Sequence changes in a nanobody directed at a Robiginitomaculaceae cupredoxin domain-containing protein

Target, a cupredoxin domain-containing protein from Robiginitomaculaceae: MTRFPTHHFRLGNFGLGSTGAKALLISLIAFPAGVLAQSQDVITISQKKRKYAPGAVTIKTGDKLRIVNDDIFLHHAFIDEETMTFDSGSMEEGETRDIEFTAAGSFQVRCAIHPKMRLDVTVE

Starting binder, a nanobody (VHH): EVQLVESGGGLVQPGRSLTLSCAASGFSVSTLSMGWYRQAPGKQRELVAAIFKEIIFYADSVKGRFTISRDNAKNSIYLQMNSLRPEDTALYYCAAFDFPTDDEYWGQGTQVTVSS

A model of the two together, with the target as the first chain:
């Protein structure tokens, strides 16, 4: 443990001759290079009346969708694309599932129970 | 051309079993979402059972009594209906849905009547 007495840098002191004084420049270089939490938005999507609401969304890589079953019957969300798959399992009333999108592209969230349900997701 | 042809309907007594078949042509049953729907007189068409890849769904009213299955070699799906009840009386339809295109295909239906 080598303490550096470079804190011998003390502001000399203006108004008086230099006493070996140092201006201690405390350079608060805030390193924002610590772990900056990447901004991650969570966009809520409702399953209601056998539709996704909204029916289309544009999000950024790293964002999440939170799918909420707002119907009184089951839903089963999935993505079956070449570059991404997701399977919510059976979703009871009020249940939620989060989907994180880690790559840019275009994706569809469907329902295995109600085939006409579609959410178009654009990830930039 | 896509075609779906149902068969196996009929008149049966309560408590008995019946097997419905749906023969598909124009596509492979392994690639589309497929299901059985039914419509009783004066009622809306309702989903009974569906199969897509490994995902299988049953309506609550038939769970434990009905089984959907797929036979890729015969390009067909089936509905095994056990412990039939009068409320299962309906016109049963086979349907297929292609998720990429949103196209849907329906058979003509086969009648199931459950009565003493």
């Amino acid at each position: 443990m080598t303490r550096f007495p470079t804190h011998h840098f003390r502001l000399g002191n203006f108004g008086l001759g230099s006493t070996g004084a140092k201006a201690l420049l405390i350079s608060l270089i805030a390193f924002p290079a610590g772990v900056l939490a990447q901004s991650q938005d969570v966009i809520t999507i409702s399953q209601k009346k056998r539709k996704y609401a909204p029916g289309a969304v544009t999000i950024k890589t790293g964002d999440k969708l939170r799918i909420v079953n707002d119907d009184i019957f089951l839903h089963h969300a999935f993505i079956d694309e070449e570059t991404m798959t997701f399977d919510s399992g059976s979703m009871e009333e009020g249940e939620t599932r989060d989907i994180e999108f880690t790559a840019a592209g275009s994706f569809q969230v469907r329902c295995a129970i109600h085939p006409k349900m579609r959410l178009d997701v654009t990830v930039e | 051309e896509v075609q779906l042809v149902e068969s196996g309907g009929g008149l049966v007594q309560p408590g008995r079993s019946l097997t419905l078949s749906c023969a598909a042509s124009g596509f492979s049953v392994s690639t589309l979402s497929m299901g059985w729907y039914r419509q009783a007189p004066g009622k809306q068409r309702e989903l009974v059972a569906a199969i897509f890849k490994e995902i299988i769904f049953y309506a609550d009213s038939v769970k434990g009594r009905f089984t959907i299955s797929r036979d890729n070699a015969k390009n067909s799906i089936y509905l095994q209906m056990n412990s039939l009840r009068p409320e299962d009386t309906a016109l049963y339809y086979c349907a297929a849905f292609d998720f990429p295109t949103d196209d849907e295909y329906w058979g003509q239906g086969t009648q199931v009547t459950v009565s003493s």

The site spanned strands and loops of the target, combining a largely nonpolar patch (Phe78, Ala112, Ile113 and Pro115) with acidic Asp80 and basic Arg110, Lys116 and Arg118. The starting binder met it mainly through CDR2 and CDR3, with framework Leu47 resting on target Ile113. Numbering is sequential along each chain and follows no antibody scheme.

All structures and effects on binding described here came from computational prediction, not from experiment. Each mutant was built on, and compared with, the incumbent, meaning the best design up to that point.

(1) p.Asp102Tyr, in CDR3, was predicted to weaken binding greatly. Binder Asp102 had formed salt bridges with target Arg110 and Arg118, whereas the mutant could not be placed reliably on the target. A bulky, neutral ring was presumably a poor substitute for a carboxylate beside two arginines. The starting design remained the incumbent.

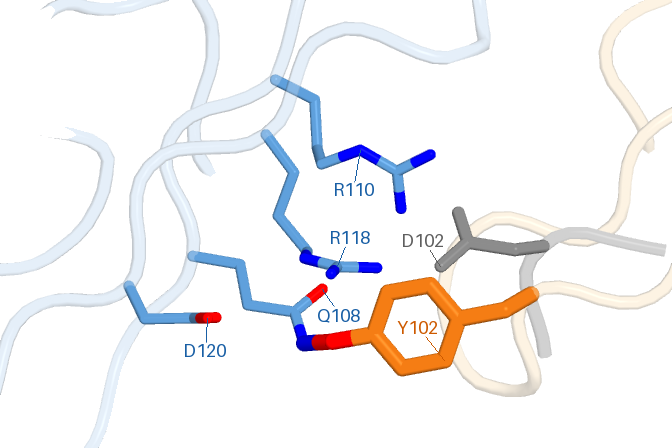
The p.Asp102Tyr change, with the old side chain in gray, the new one in orange and target Gln108, Arg110, Arg118 and Asp120 in blue. The close-ups each come from a single predicted structure, whose polar contacts are dashed; a bond that most other predictions lack is treated as absent in the text.

(2) With p.Phe97His, also in CDR3, predicted binding was improved. Binder Phe97 had lain against target Pro115 and Lys116. Histidine kept both contacts and added a hydrogen bond to the Pro115 backbone. The gain probably arose because imidazole offers a flat packing surface together with a hydrogen-bond donor, which a phenyl ring lacks. This mutant became the incumbent.

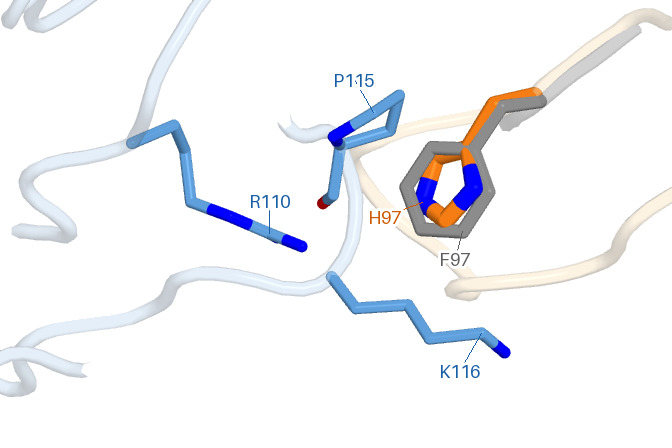
The p.Phe97His change beside target Arg110, Pro115 and Lys116.

(3) p.Ser33Met + p.Phe52Ile + p.His97Tyr was predicted to be harmful. In CDR1, Met33 packed against target Ala112 and Pro115, which serine had only grazed, and in CDR2, Ile52 kept the contact with target Phe78 and also reached Ala112. Binder Tyr97 retained its packing but lost the backbone hydrogen bond, while binder Asp60 came close to the like-charged target Glu92. These polar costs may have outweighed the added packing, although no single change could be blamed. None was kept.

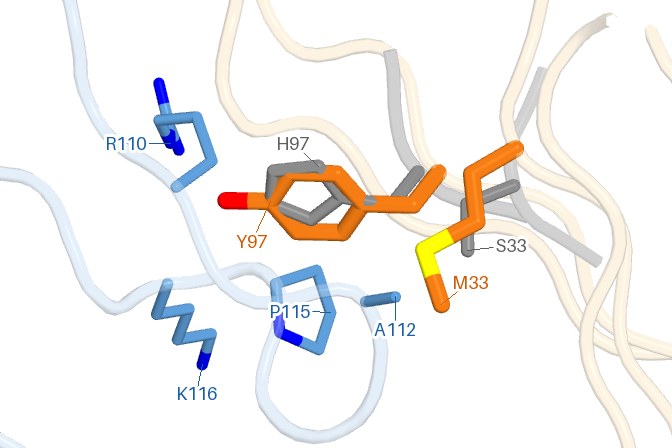
The p.His97Tyr and p.Ser33Met changes with target Arg110, Ala112, Pro115 and Lys116.

(4) For p.Ser33Asp + p.Phe52Tyr + p.Phe99Asp, predicted binding was sharply reduced, and no dependable arrangement of the complex emerged. In the incumbent, binder Phe52 had touched target Phe78, and CDR3 Phe99 had covered target Phe78, Arg110 and Pro115. Losing the Phe99 ring and bringing two carboxylates toward a mostly nonpolar patch was a plausible cause, since burying charge is costly. The mutant was discarded.

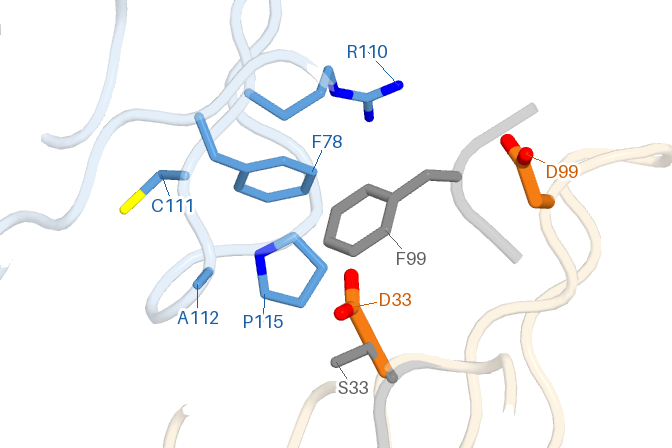
The p.Phe99Asp and p.Ser33Asp changes, laid onto the earlier design's pose, with target Phe78, Arg110, Cys111, Ala112 and Pro115.

(5) p.Ser33Trp + p.Asp98Asn + p.Asp102Glu was predicted to boost binding. Where binder Ser33 had scarcely reached the target, Trp33 lay against target Pro115 and hydrogen-bonded to the backbone of Ala112. Binder Glu102 preserved the salt bridges to target Arg110 and Arg118, and binder residue 98 made no consistent contact before or after. The indole, both large and a hydrogen-bond donor, offered the most visible explanation, but its effect was not isolated. All three changes were carried forward.

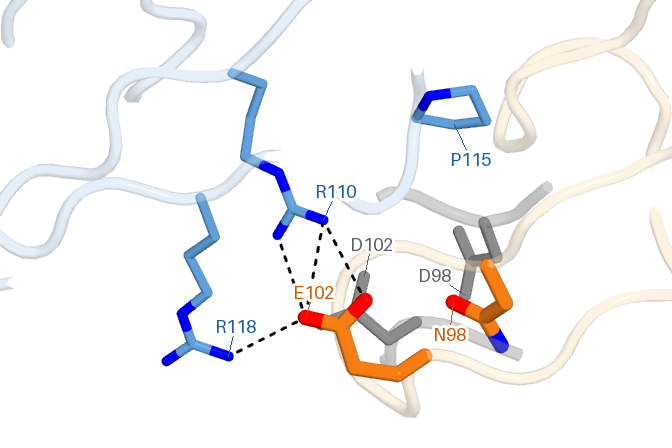
The p.Asp102Glu and p.Asp98Asn changes with target Arg110, Pro115 and Arg118.

(6) p.Ser28Thr left predicted binding essentially unchanged. Neither side chain at this CDR1 position engaged the target steadily, so the extra methyl group probably had nothing to act on. The incumbent kept Ser28.

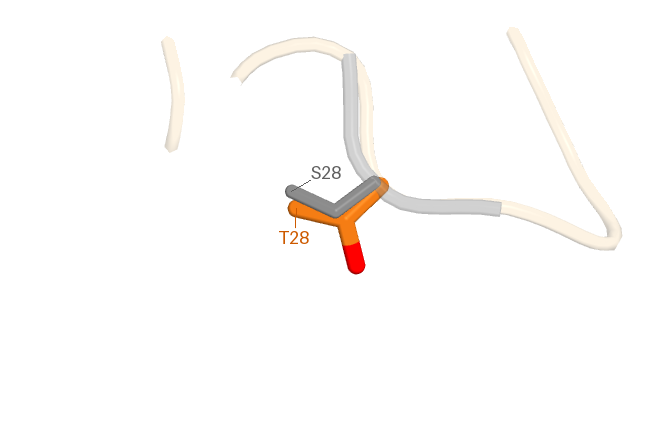
The p.Ser28Thr change, with no target residue near enough to be drawn.

(7) p.Phe52His + p.Ile55Phe + p.Phe99Glu was predicted to diminish binding severely. In the incumbent, binder Phe52 had contacted target Phe78 and Asp80, and binder Ile55 had contacted target His76, Phe78 and Asp87. Together with binder Phe99, three neighbours of Phe78 were thus replaced at once, which may have dismantled a hydrophobic cluster. The mutant's placement was too uncertain for new contacts to be read, and it was set aside.

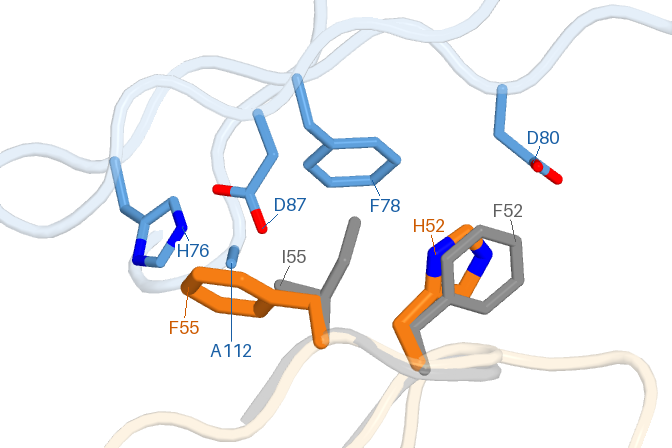
The p.Ile55Phe and p.Phe52His changes, superimposed on the earlier design's pose, with target His76, Phe78, Asp80, Asp87 and Ala112.

(8) p.Ile55Asn + p.Phe99Tyr + p.Glu102Gly was predicted to be very harmful, and it too yielded no trustworthy complex. Glycine could not supply the salt bridges that binder Glu102 had made with target Arg110 and Arg118, echoing mutant 1. The other changes added polarity at two packing positions near target Phe78, and their share of the loss was unknown. The incumbent stood.

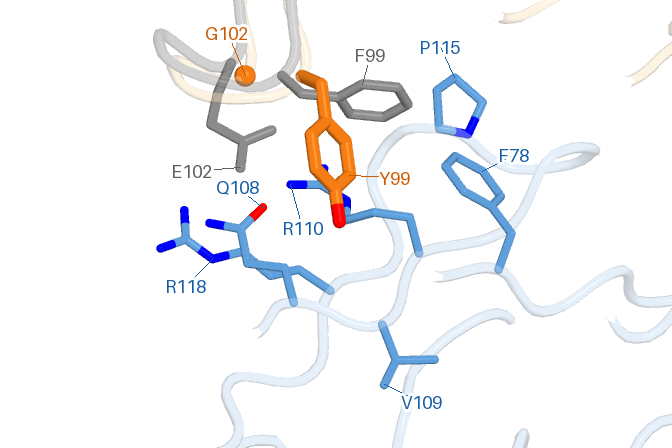
The p.Phe99Tyr and p.Glu102Gly changes, laid onto the earlier design's pose, with target residues including Phe78, Arg110, Pro115 and Arg118.

(9) With p.Trp33Ser + p.Phe99Glu + p.Glu102Asp, predicted binding was greatly reduced, and the binder could not be positioned with confidence. Binder Ser33 gave up the tryptophan's contacts, but both it and Asp102 had been compatible with a defined interface in mutant 2. Suspicion therefore fell on binder Glu99, whose possible attraction to target Arg110 seemed not to replace ring packing on Phe78 and Pro115. The changes were dropped.

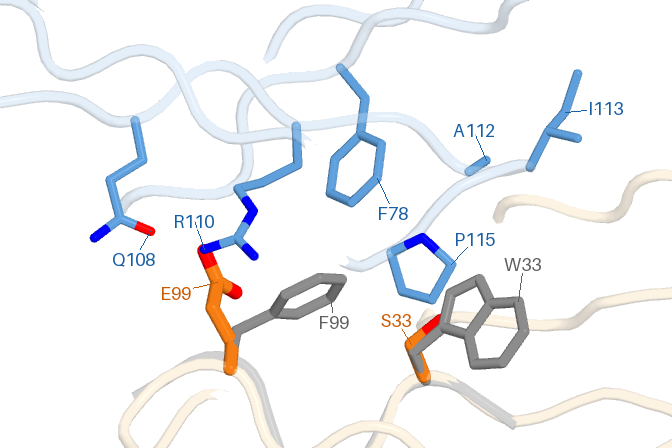
The p.Phe99Glu and p.Trp33Ser changes, superimposed on the earlier design's pose, with target residues including Phe78, Arg110, Ala112 and Pro115.

(10) p.Lys53Arg + p.Pro100Arg was predicted to strengthen binding. In CDR2, Lys53 had both packed against and formed a salt bridge with target Asp80, and Arg53 kept the bridge. Binder residue 100 had no lasting contact in either form. Nearby, binder Ile55 exchanged target Phe78 for Ala112, and binder Phe52 lost touch with Asp80. A guanidinium group can pair with a carboxylate through two hydrogen bonds, but the contacts did not clearly explain the gain. Both changes entered the incumbent.

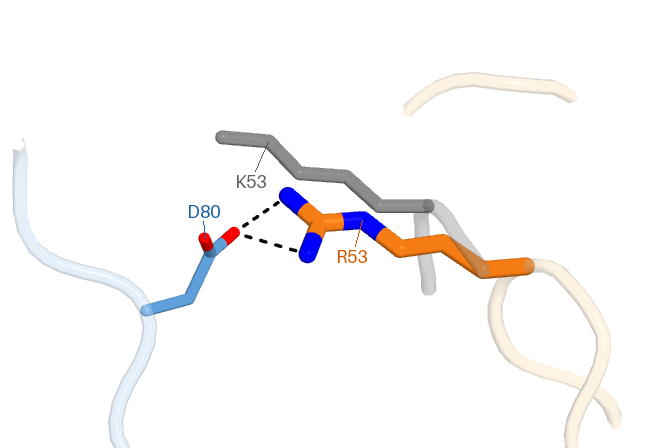
The p.Lys53Arg change beside target Asp80.

(11) p.Arg53Asn was predicted to weaken binding. The salt bridge to target Asp80 became a hydrogen bond from a neutral amide, probably a less favorable partner for an acid. Packing also rearranged, as binder Phe52 regained Asp80, binder Ile55 moved from target Ala112 to Phe78, and binder Phe57 lost its contact with target Leu74. Arg53 was retained.

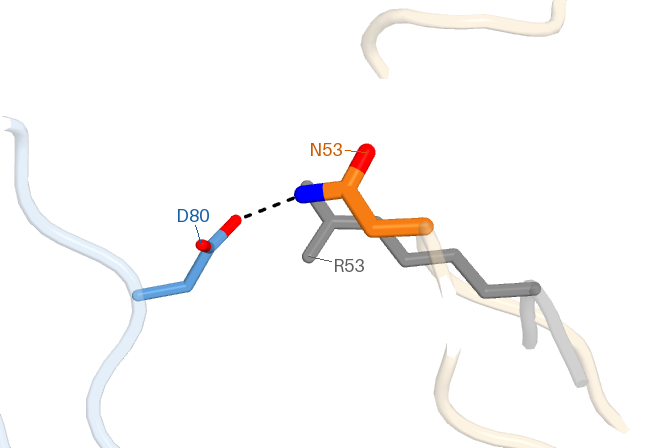
The p.Arg53Asn change beside target Asp80.

(12) For p.Arg53Phe + p.Phe99Met, predicted binding was reduced. Binder Phe53 made no stable contact in place of the salt bridge to target Asp80. Binder Met99, by contrast, reproduced the packing on target Phe78, Arg110 and Pro115, along with a backbone hydrogen bond to Arg110. The lost charge pair was the likelier cause, although a cost from methionine could not be excluded. Neither change was adopted.

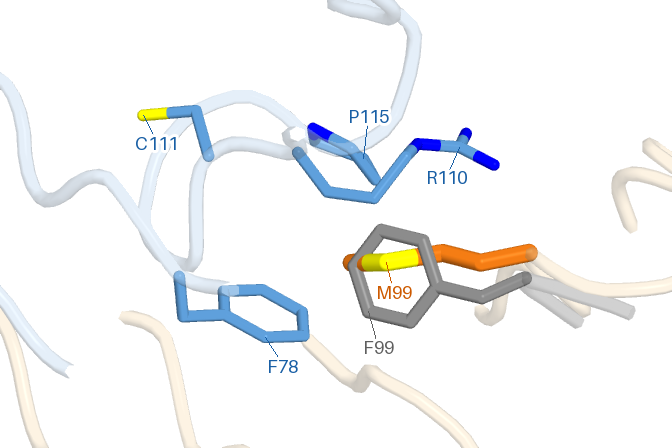
The p.Phe99Met change with target Phe78, Arg110, Cys111 and Pro115.

(13) p.Arg53Gly was predicted to be harmful. Removing the side chain ended the pairing with target Asp80. Binder Phe57 also lost target Leu74, and binder Phe99 lost its backbone hydrogen bond to target Arg110. With mutants 11 and 12, this suggested that positive charge mattered at position 53. The incumbent was unaltered.

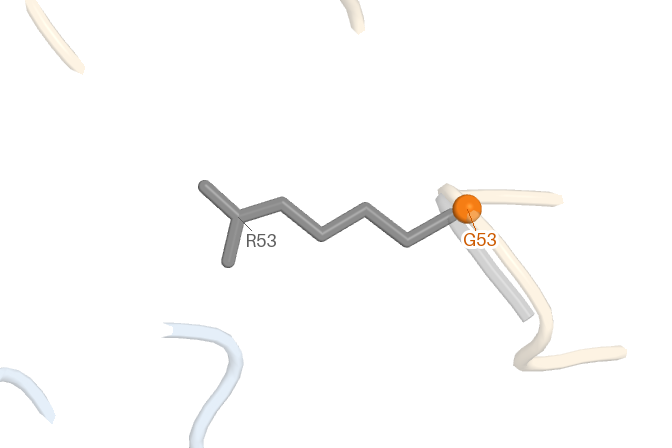
The p.Arg53Gly change, with the old binder laid onto the new pose and no target residue near enough to be drawn.

(14) p.Phe57Leu, in CDR2, was predicted to diminish binding. Binder Phe57 had spanned target Leu74 and Ile113, whereas leucine touched Ala112 and Ile113. New contacts of binder Phe52 with target Asp80, and of binder Ile55 with target Phe78 and Asp87, did not compensate. The longer reach of the ring toward Leu74 may have been what counted, and Phe57 stayed.

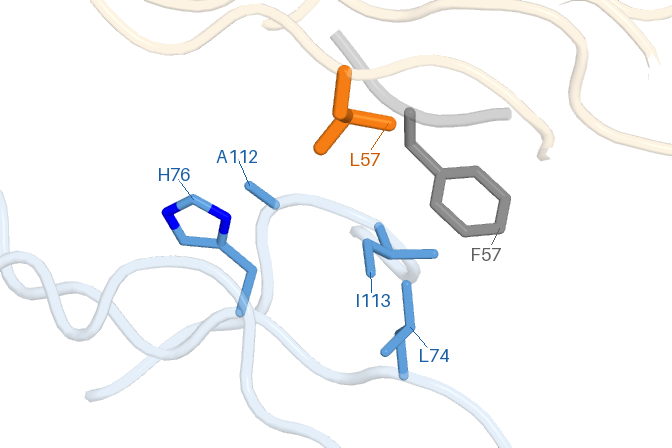
The p.Phe57Leu change with target Leu74, His76, Ala112 and Ile113.

(15) p.Trp33Ile + p.Glu104Trp was predicted to weaken binding greatly. Binder Ile33 touched target Ala112 but lacked the tryptophan's hydrogen bond and its Pro115 contact. In CDR3, Trp104 leaned on target Pro115 in place of the glutamate's salt bridge to Lys116. The binder also shifted, its Phe99 leaving Pro115 and reaching target Asp80, with which its Arg100 now paired. Losing two polar anchors together may have allowed this movement. The mutant was rejected.

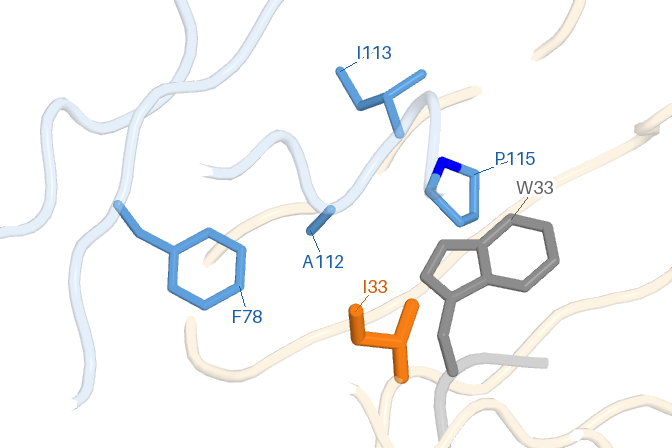
The p.Trp33Ile change with target Phe78, Ala112, Ile113 and Pro115.

(16) With p.Phe57Arg, predicted binding was reduced. Binder Arg57 still lay against target Ile113 but, like leucine, missed Leu74. A flexible, charged side chain apparently suited these two aliphatic residues less well than a phenyl ring did. The incumbent was kept.

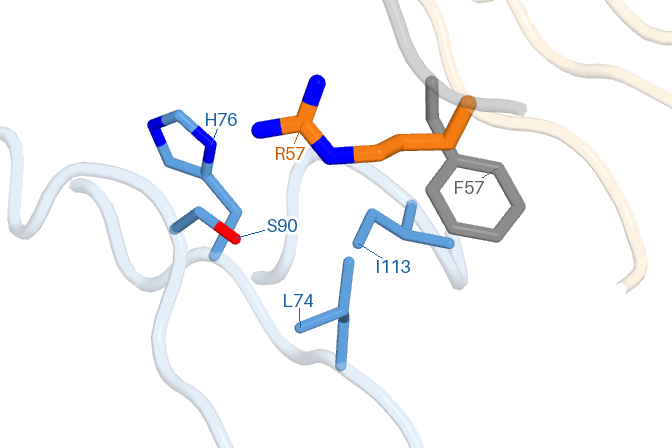
The p.Phe57Arg change with target Leu74, His76, Ser90 and Ile113.

The best design overall was mutant 10, whose predicted binding was greatly improved over the start and whose interface was modelled with confidence. It carried p.Ser33Trp + p.Lys53Arg + p.Phe97His + p.Asp98Asn + p.Pro100Arg + p.Asp102Glu.

Final binder: EVQLVESGGGLVQPGRSLTLSCAASGFSVSTLWMGWYRQAPGKQRELVAAIFREIIFYADSVKGRFTISRDNAKNSIYLQMNSLRPEDTALYYCAAHNFRTEDEYWGQGTQVTVSS

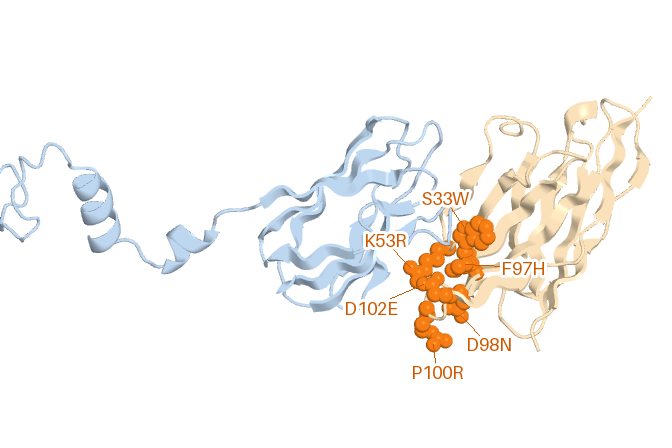
The whole final complex, with the target in pale blue, the binder in pale orange and the side chains that differ from the start as orange spheres.

Against this target, the predictions favored matched charges around a nonpolar core. The preferred binder had an acid at position 102 for target Arg110 and Arg118, and a base at 53 for target Asp80. Binder Glu104 paired with target Lys116, although its value was never tested alone. For packing, the predictions favored binder Phe57 across target Leu74 and Ile113. Binder Leu47, Phe52, Ile55 and Phe99 completed the nonpolar surface, but the first was never varied and the others only in combination. Rings that both packed and hydrogen-bonded to the target backbone were also favored, namely binder His97 at target Pro115 and, less certainly, binder Trp33 at target Ala112. The predictions argued against removing the salt bridges, against leucine or arginine at position 57 and, on the evidence of combined changes, against an acid at position 99.